# Side chains at the interface of a minibinder and aspartate 1-decarboxylase

The target is aspartate 1-decarboxylase from Clostridiales Family XVII. Incertae Sedis, an enzyme that makes beta-alanine from aspartate. The site spans a short helix and neighboring strands and loops, mixing charged residues with hydrophobic patches. A 94-residue minibinder meets it mainly through two helices.

Target sequence: MLRQLLKSKIHRATVTEANLNYVGSLTLGYSLCEAADIWPHEFVHITNINTGIHWVTYVIRDEENEGSVCLNGTAARHFHPGDPVIIMAYGLFSDDEAHSGHRPYFVYVDPDNRITNVRHGEEPFSFPPSP

Starting binder sequence: DYEMLSESVVASLKSIKLFFEGGAKDEIVVHLIERLVEAAAGLSEGELAEVLRNHLEYVNTAREAMEDLRDRGYPGKDVIEKALRVVARVKAAN

Computed backbone of the complex, before any changes:
């Protein structure tokens, strides 16, 4: 059986742009994509920490900017530059993969979306790491 | 998929340079090195060599980061040794 499991999470990234007139997507900086194992066109969930809005879309990788977090399309009504967000990617894993000790990656960033820490797996008592 | 894997190799190389030169924690640089090894494993030797030759400045900086970690005895040396073999493919014979 395949199970949908968390593959990676980018914690408290900062929205850099919101473009209502573009085709619906998330433009995501190349460093964030690589650290979180997010491919172009991959399906992602985004939560606005300020409002609790949950959004689902696909990724366009920004090959020129490392830390882009741009909400394109109607998502721009719910996400504004400066908003802190959680970006989550999920994968389909077999029962064997899930039972072999699947551990998601947790990517932490500063306000400029520079990676400050990466954790592999959950800690028993999980607080965000200090900057 | 060659396009996605080659783009991932390039993005990993760019990210390693960015964070190594920026003085990032070793764990972050090693994580990005792991991503490079994973993407490179999906490419043939000829495909990998071509991608690396087209991005030599990033390859050179990534090698520097890997050698620095190896020379300091960083605990993840197995993945660092694999990564050094990956970037050595830039010299593969035609």
């Amino acid at each position: 059986m395949l199970r949908q499991l968390l593959k990676s999470k980018i914690h408290r990234a900062t929205v850099t742009e919101a473009n209502l007139n573009y085709v619906g997507s998330l433009t995501l900086g190349y460093s964030l994509c690589e650290a979180a194992d997010i491919w172009p066109h991959e399906f992602v969930h985004i939560t606005n920490i300020n409002t609790g809005i949950h959004w689902v879309t696909y990724v366009i990788r920004d090959e020129e900017n490392e830390g882009s977090v741009c909400l394109n399309g109607t998502a721009a009504r719910h996400f504004h530059p400066g908003d802190p967000v959680i970006i989550m990617a999920y994968g389909l894993f077999s029962d064997d993969e899930a039972h072999s000790g699947h551990r998601p990656y947790f990517v932490y960033v500063d306000p400029d979306n520079r990676i400050t820490n990466v954790r592999h797996g959950e800690e028993p008592f999980s607080f965000p790491p200090s900057p | 998929d060659y396009e996605m894997l080659s783009e991932s190799v390039v993005a990993s190389l760019k990210s390693i340079k960015l964070f190594f030169e920026g003085g990032a924690k070793d764990e972050i640089v090693v994580h990005l090195i792991e991503r490079l090894v994973e993407a490179a494993a999906g490419l043939s030797e000829g495909e990998l060599a071509e991608v690396l030759r087209n991005h030599l400045e990033y390859v050179n900086t990534a090698r520097e980061a890997m050698e620095d970690l190896r020379d300091r005895g960083y605990p993840g040396k197995d993945v660092i040794e694999k990564a050094l073999r990956v970037v050595a493919r830039v010299k593969a014979a035609n």

All structures and effects on binding here are computed from a model's assessment of the interface, and none is measured. Each design changes the parent sequence, meaning the best binder so far.

## The target's short helix and its flanks

What happens when the binder changes serine 12 to arginine and histidine 31 to phenylalanine?

Computed binding goes down sharply. In the parent sequence, Ser12 hydrogen-bonds to target Glu34, while His31 bonds to the backbone of target Ala35 and rests against Ala35, Tyr105 and Val118. The variant cannot be placed reliably on the target. Phenylalanine cannot supply histidine's hydrogen bond, but either change could be responsible.

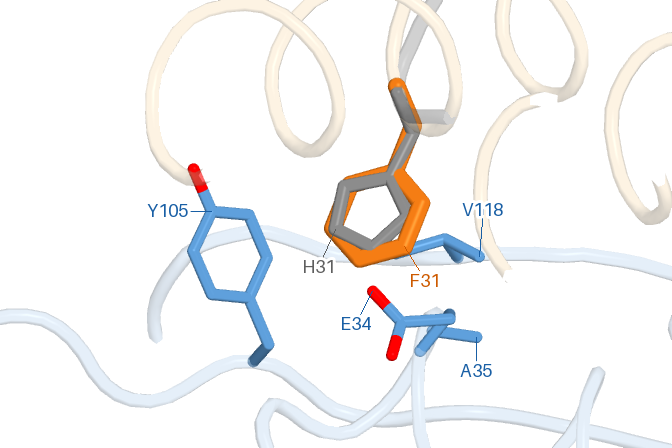
Histidine 31 to phenylalanine is overlaid on the parent pose, with the old side chain gray, the new one orange, and target Glu34, Ala35, Tyr105 and Val118 blue. Each close-up shows one of several predicted models, with close polar atoms joined by dashes; some don't hold up in repeat predictions, and the text doesn't count them.

What about methionine 4 to phenylalanine with serine 15 to tryptophan?

This design ranks far lower. Met4 lies against target Trp39 and Ser15 hydrogen-bonds to target Ser31, whereas the contacts of their replacements are uncertain. Tryptophan may be too bulky so close to the target helix, though its effect is not isolated.

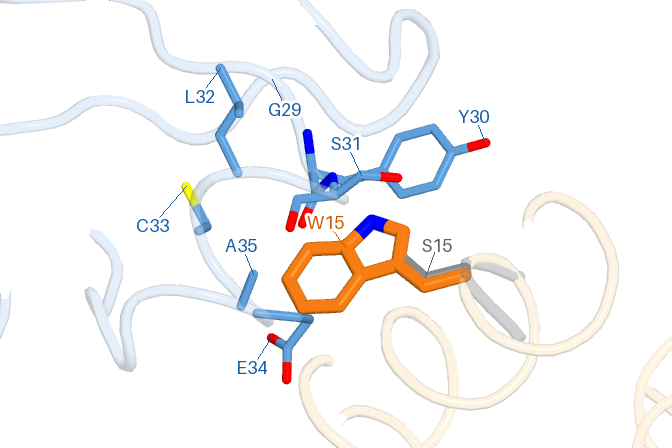
Serine 15 to tryptophan is overlaid on the parent pose beside target Gly29 through Ala35.

How does alanine 11 to tyrosine fare?

It is predicted to bind much more weakly. Ala11 sets its methyl group against target Glu34, and with tyrosine no dependable complex emerges. There is probably too little room for a ring.

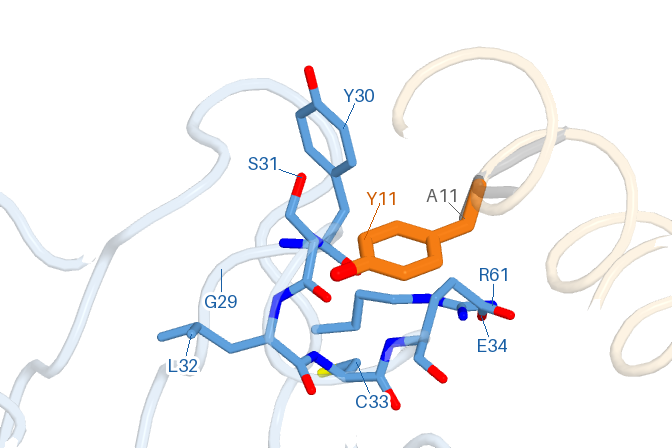
Alanine 11 to tyrosine is superimposed on the parent pose near target Tyr30, Glu34 and Arg61.

## Acidic loops and the surface between them

What follows from leucine 18 to aspartate with arginine 35 to asparagine?

Predicted affinity decreases greatly. Leu18 leans on target Glu66, and Arg35 forms a salt bridge with target Asp37 and a hydrogen bond to the Glu34 backbone. The new arrangement is unclear, but putting an acid near one carboxylate and taking a positive charge away from another could both hurt.

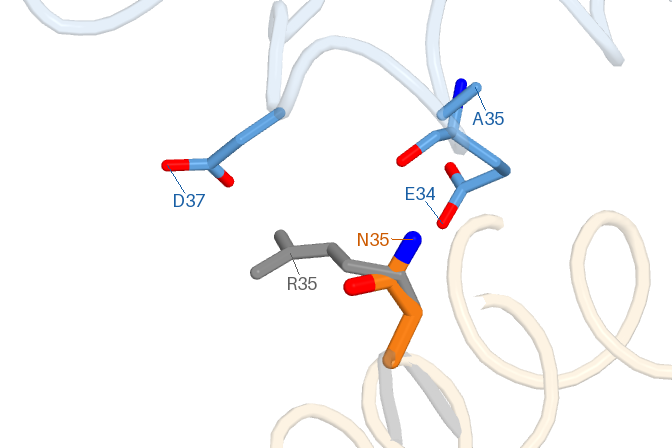
Arginine 35 to asparagine is overlaid on the parent pose with target Glu34, Ala35 and Asp37.

What does arginine 35 to serine do by itself?

It is predicted to impair binding severely, leaving the binder without a well-defined position. Serine is short and neutral, so it presumably cannot replace arginine's reach to the target Glu34 backbone or its charge pairing with Asp37.

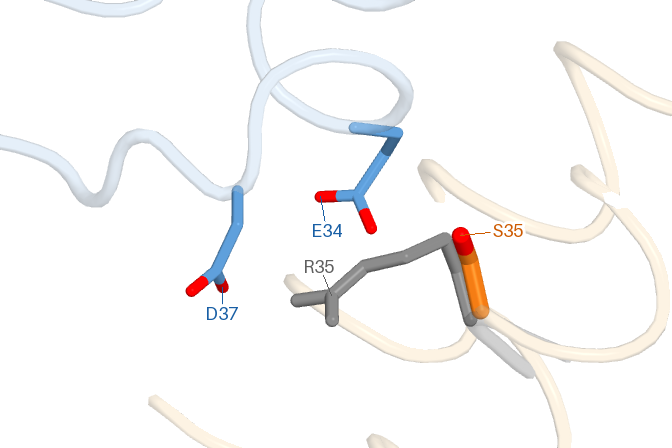
Arginine 35 to serine is superimposed on the parent pose near target Glu34 and Asp37.

How does serine 15 to isoleucine combine with phenylalanine 19 to aspartate?

The pair ranks far below the parent sequence. There, Ser15 hydrogen-bonds to target Ser31, and Phe19 covers target Ser31 and Ile115. The variant's contacts cannot be trusted, but isoleucine lacks the hydroxyl and aspartate brings charge to a hydrophobic patch, so either may contribute.

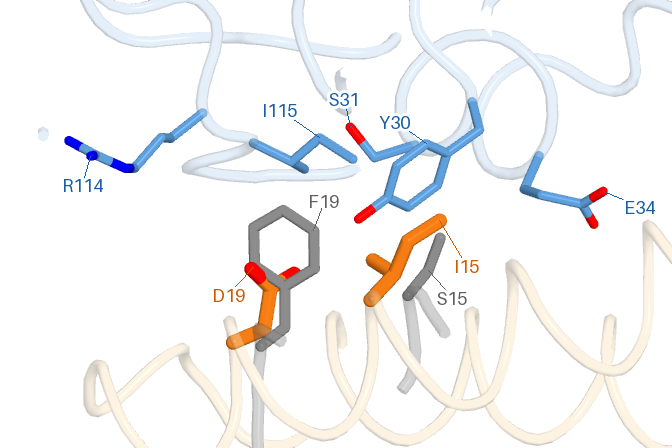
Serine 15 to isoleucine and phenylalanine 19 to aspartate appear with target Ser31, Glu34 and Ile115.

What comes of serine 12 to histidine with leucine 18 to serine?

Computed binding goes down. Ser12's hydrogen bond to target Glu34 and Leu18's contact with target Glu66 give way to an uncertain interface. Histidine may fit poorly in serine's place, or serine may offer too little surface at position 18.

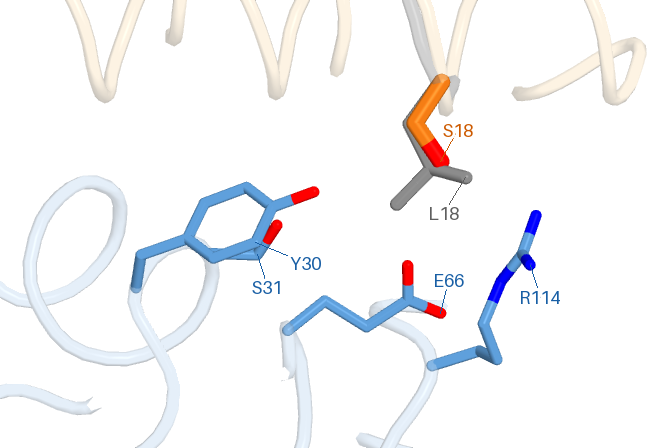
Leucine 18 to serine is overlaid on the parent pose near target Tyr30, Ser31, Glu66 and Arg114.

## Along the binder's first helix

What is the effect of alanine 11 to valine?

Predicted affinity decreases steeply. Alanine nestles against target Glu34, while the valine design has no reliable placement. Valine adds just two methyl groups, so this result, together with that for tyrosine, suggests a tight limit on size.

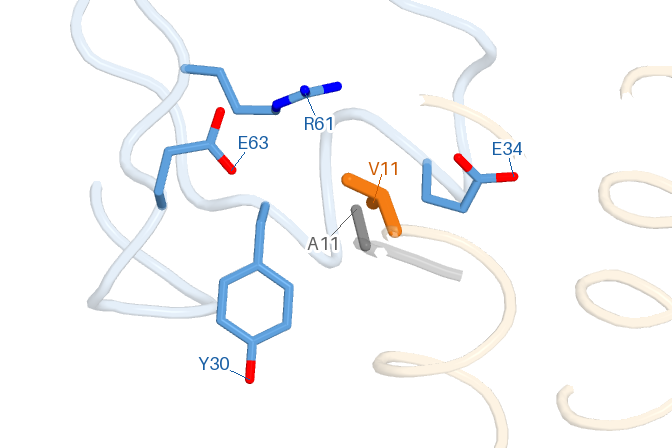
Alanine 11 to valine is shown among target Tyr30, Glu34, Arg61 and Glu63.

And leucine 18 to aspartate alone?

The design is predicted to bind more weakly. Leucine touches target Glu66, which would plausibly repel aspartate, although the new geometry is unresolved. The loss is milder than when position 35 also becomes asparagine, suggesting that both changes matter in that pair.

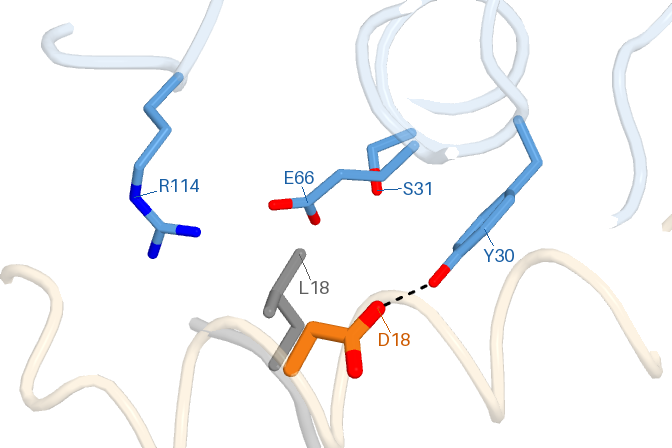
Leucine 18 to aspartate appears with target Tyr30, Ser31, Glu66 and Arg114.

## From the target's helix to its strands

Where does serine 15 to tryptophan with histidine 31 to phenylalanine rank?

It ranks far lower. Ser15 hydrogen-bonds to target Ser31 and His31 to the target Ala35 backbone, and the variant yields no trustworthy pose. Added bulk or lost hydrogen bonds could explain this, but neither change is tested alone.

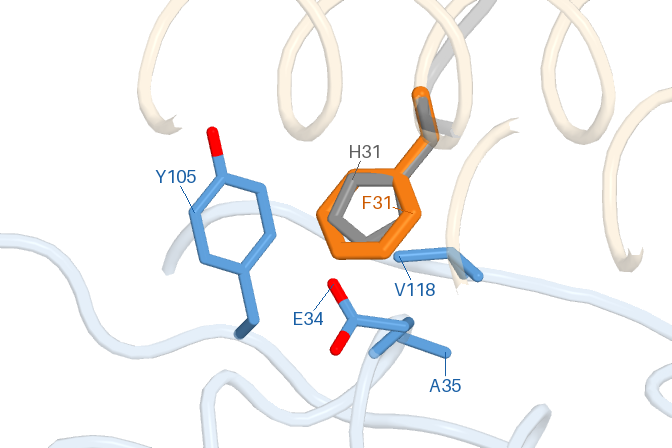
Histidine 31 to phenylalanine is superimposed on the parent pose beside target Ala35, Tyr105 and Val118.

What about serine 8 to glutamine with histidine 31 to arginine?

These changes are predicted to impair binding greatly. Ser8 only grazes target Glu34 and Arg61, whereas His31 fits against target Ala35, Tyr105 and Val118. Where the replacements settle is unclear. Flexible arginine may be a poor substitute for a compact ring, though glutamine could also crowd the interface.

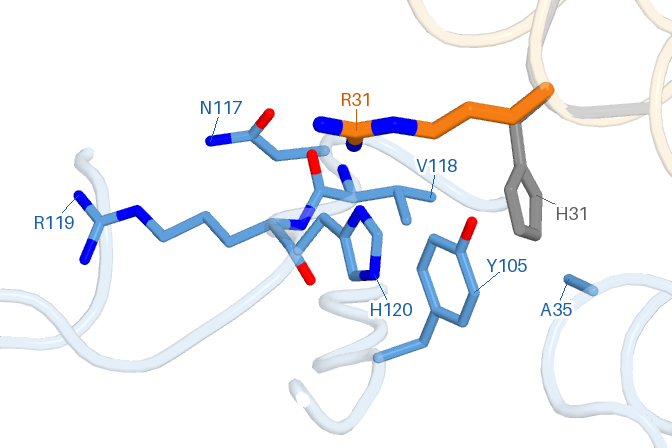
Histidine 31 to arginine is overlaid on the parent pose near target Ala35, Tyr105 and Val118.

## Around target Ile115 and Asp37

What happens with leucine 18 to phenylalanine and phenylalanine 19 to tyrosine?

Computed binding goes up markedly, and both changes enter the parent sequence. Phe18 keeps leucine's contact with target Glu66 and also reaches Arg114. Tyr19 stays on target Ile115, trades contact with Ser31 for Arg114, and adds a hydrogen bond to the Ile115 backbone. Broader aromatic packing and a well-placed hydroxyl probably help, but their shares cannot be separated.

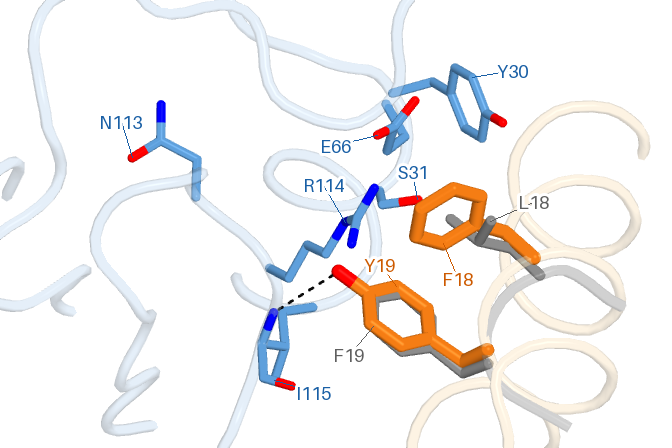
Leucine 18 to phenylalanine and phenylalanine 19 to tyrosine appear with target Glu66, Arg114 and Ile115.

How does this parent sequence respond to arginine 35 to asparagine?

Predicted affinity decreases sharply. Arg35 here lies against target Glu34 and forms a salt bridge with Asp37, while the asparagine design cannot be positioned with confidence. As with serine, a short neutral side chain seems ill suited to this acidic patch.

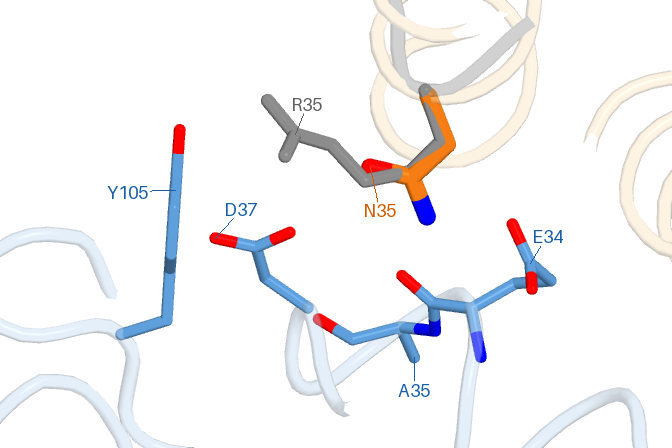
Arginine 35 to asparagine is overlaid on the parent pose with target Glu34, Ala35, Asp37 and Tyr105.

What does leucine 32 to phenylalanine do?

Computed binding stays about the same, so leucine is kept. Leu32 touches target Ala35, and Phe32 extends to Ser31, Glu34 and Ile115 as well. Elsewhere, target Glu34 gains a hydrogen bond from binder Ser8 and a salt bridge from Arg35, but binder Ala11 and Ser15 lose their packing against target Arg61 and Ser31, respectively. The gains and losses may cancel.

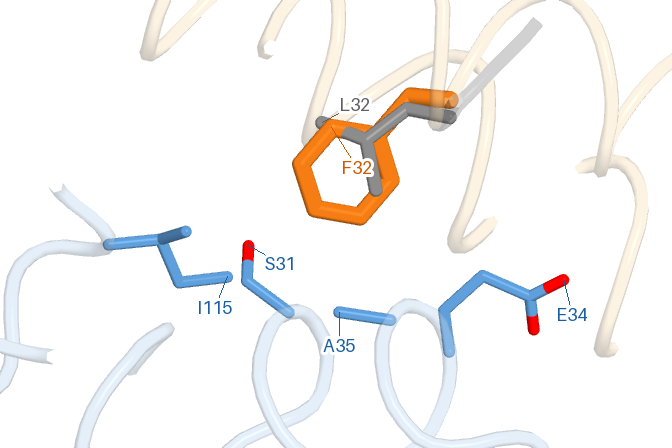
Leucine 32 to phenylalanine is shown with target Ser31, Glu34, Ala35 and Ile115.

How do tyrosine 19 to glutamate and arginine 35 to lysine fare together?

The design is predicted to bind far more weakly. Glu19 still touches target Ile115 and gains a hydrogen bond to Ser31, but loses tyrosine's Arg114 contact and backbone bond. Lys35 keeps the salt bridge to target Asp37 and leaves Glu34, which binder Leu32 now touches. Binder Glu38 also ends up near the like charge of target Asp37. Lost aromatic packing and this repulsion are plausible causes, with neither change isolated.

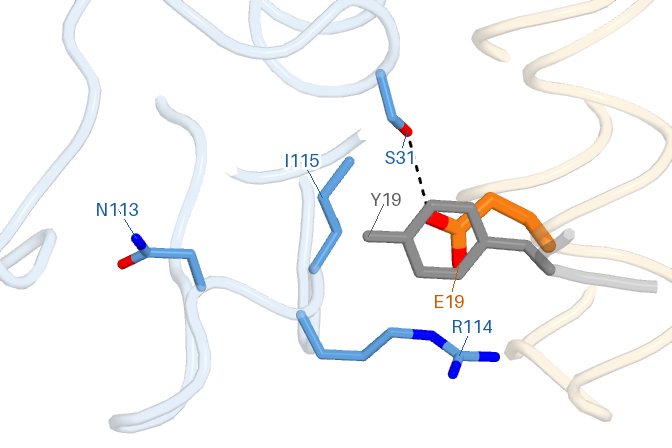
Tyrosine 19 to glutamate appears beside target Ser31, Asn113, Arg114 and Ile115.

What about phenylalanine 18 to arginine with tyrosine 19 to tryptophan?

This pair ranks much lower. The parent's rings lie across target Glu66, Arg114 and Ile115, and the variant gives no reliable picture of its own contacts. The new arginine might be repelled by target Arg114, or tryptophan might be unable to reproduce tyrosine's bond to the backbone.

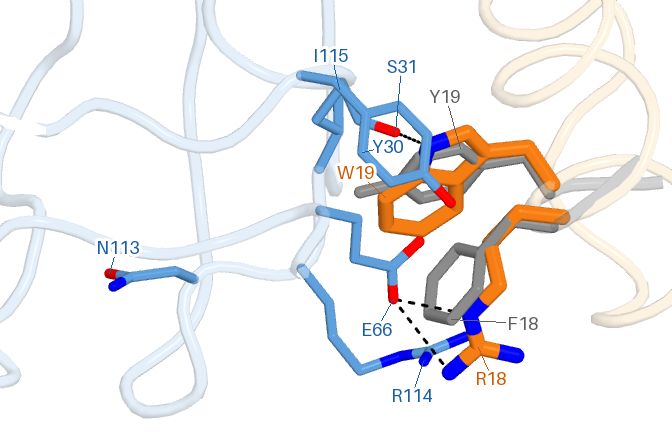
Phenylalanine 18 to arginine and tyrosine 19 to tryptophan are shown with target Glu66, Arg114 and Ile115.

## Beside target Arg61 and Glu63

What is the effect of glutamate 7 to glycine?

It is predicted to improve binding, and the change is kept. Glu7 forms a salt bridge with target Arg61 but also sits near the negative charge of target Glu63. Gly7 instead hydrogen-bonds to Arg61 through its backbone. Relief from repulsion, along with this bond, may outweigh the lost salt bridge.

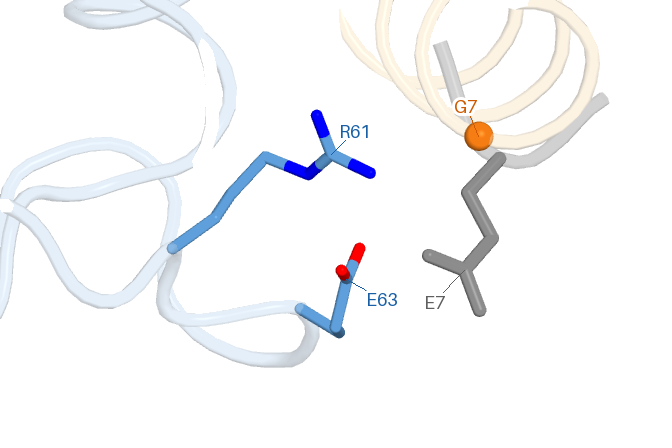
Glutamate 7 to glycine appears with target Arg61 and Glu63.

## The interface as a whole

The best design carries Gly7, Phe18 and Tyr19, ranks far higher than the start, and has a confidently predicted interface.

Final binder sequence: DYEMLSGSVVASLKSIKFYFEGGAKDEIVVHLIERLVEAAAGLSEGELAEVLRNHLEYVNTAREAMEDLRDRGYPGKDVIEKALRVVARVKAAN

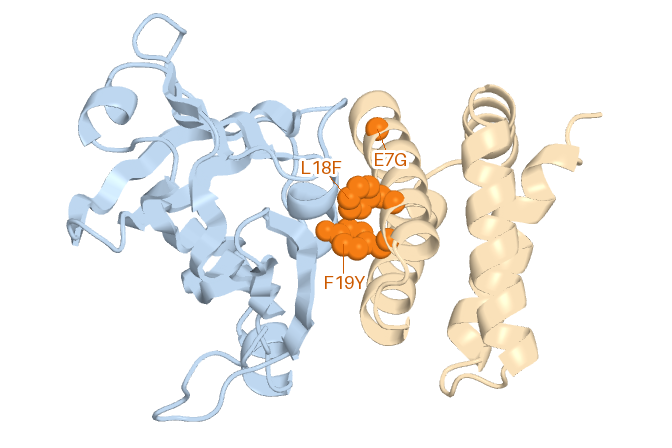
The final complex shows the target in pale blue and the binder in pale orange, with side chains that differ from the start as orange spheres.

What does this target want from a binder?

On the binder's first helix, the predictions favor phenylalanine at 18 paired with tyrosine at 19, covering target Glu66, Arg114 and Ile115 and bonding to the Ile115 backbone. They also favor a small alanine at 11, and glycine over glutamate at 7. On the second helix, they favor a long, positive arginine at 35 beside target Glu34 and Asp37, although its salt bridge is absent from the final model. Position 32 accepts leucine or phenylalanine.

Binder Ser12, Ser15 and His31 supply modelled hydrogen bonds and seem worth keeping, though each is changed only alongside another residue. Binder Met4, Lys14, Lys25 and Ile28 complete the interface. The predictions argue against extra bulk at 11, aspartate at 18 and short neutral side chains at 35, and, on the weaker evidence of paired changes, against an acid at 19.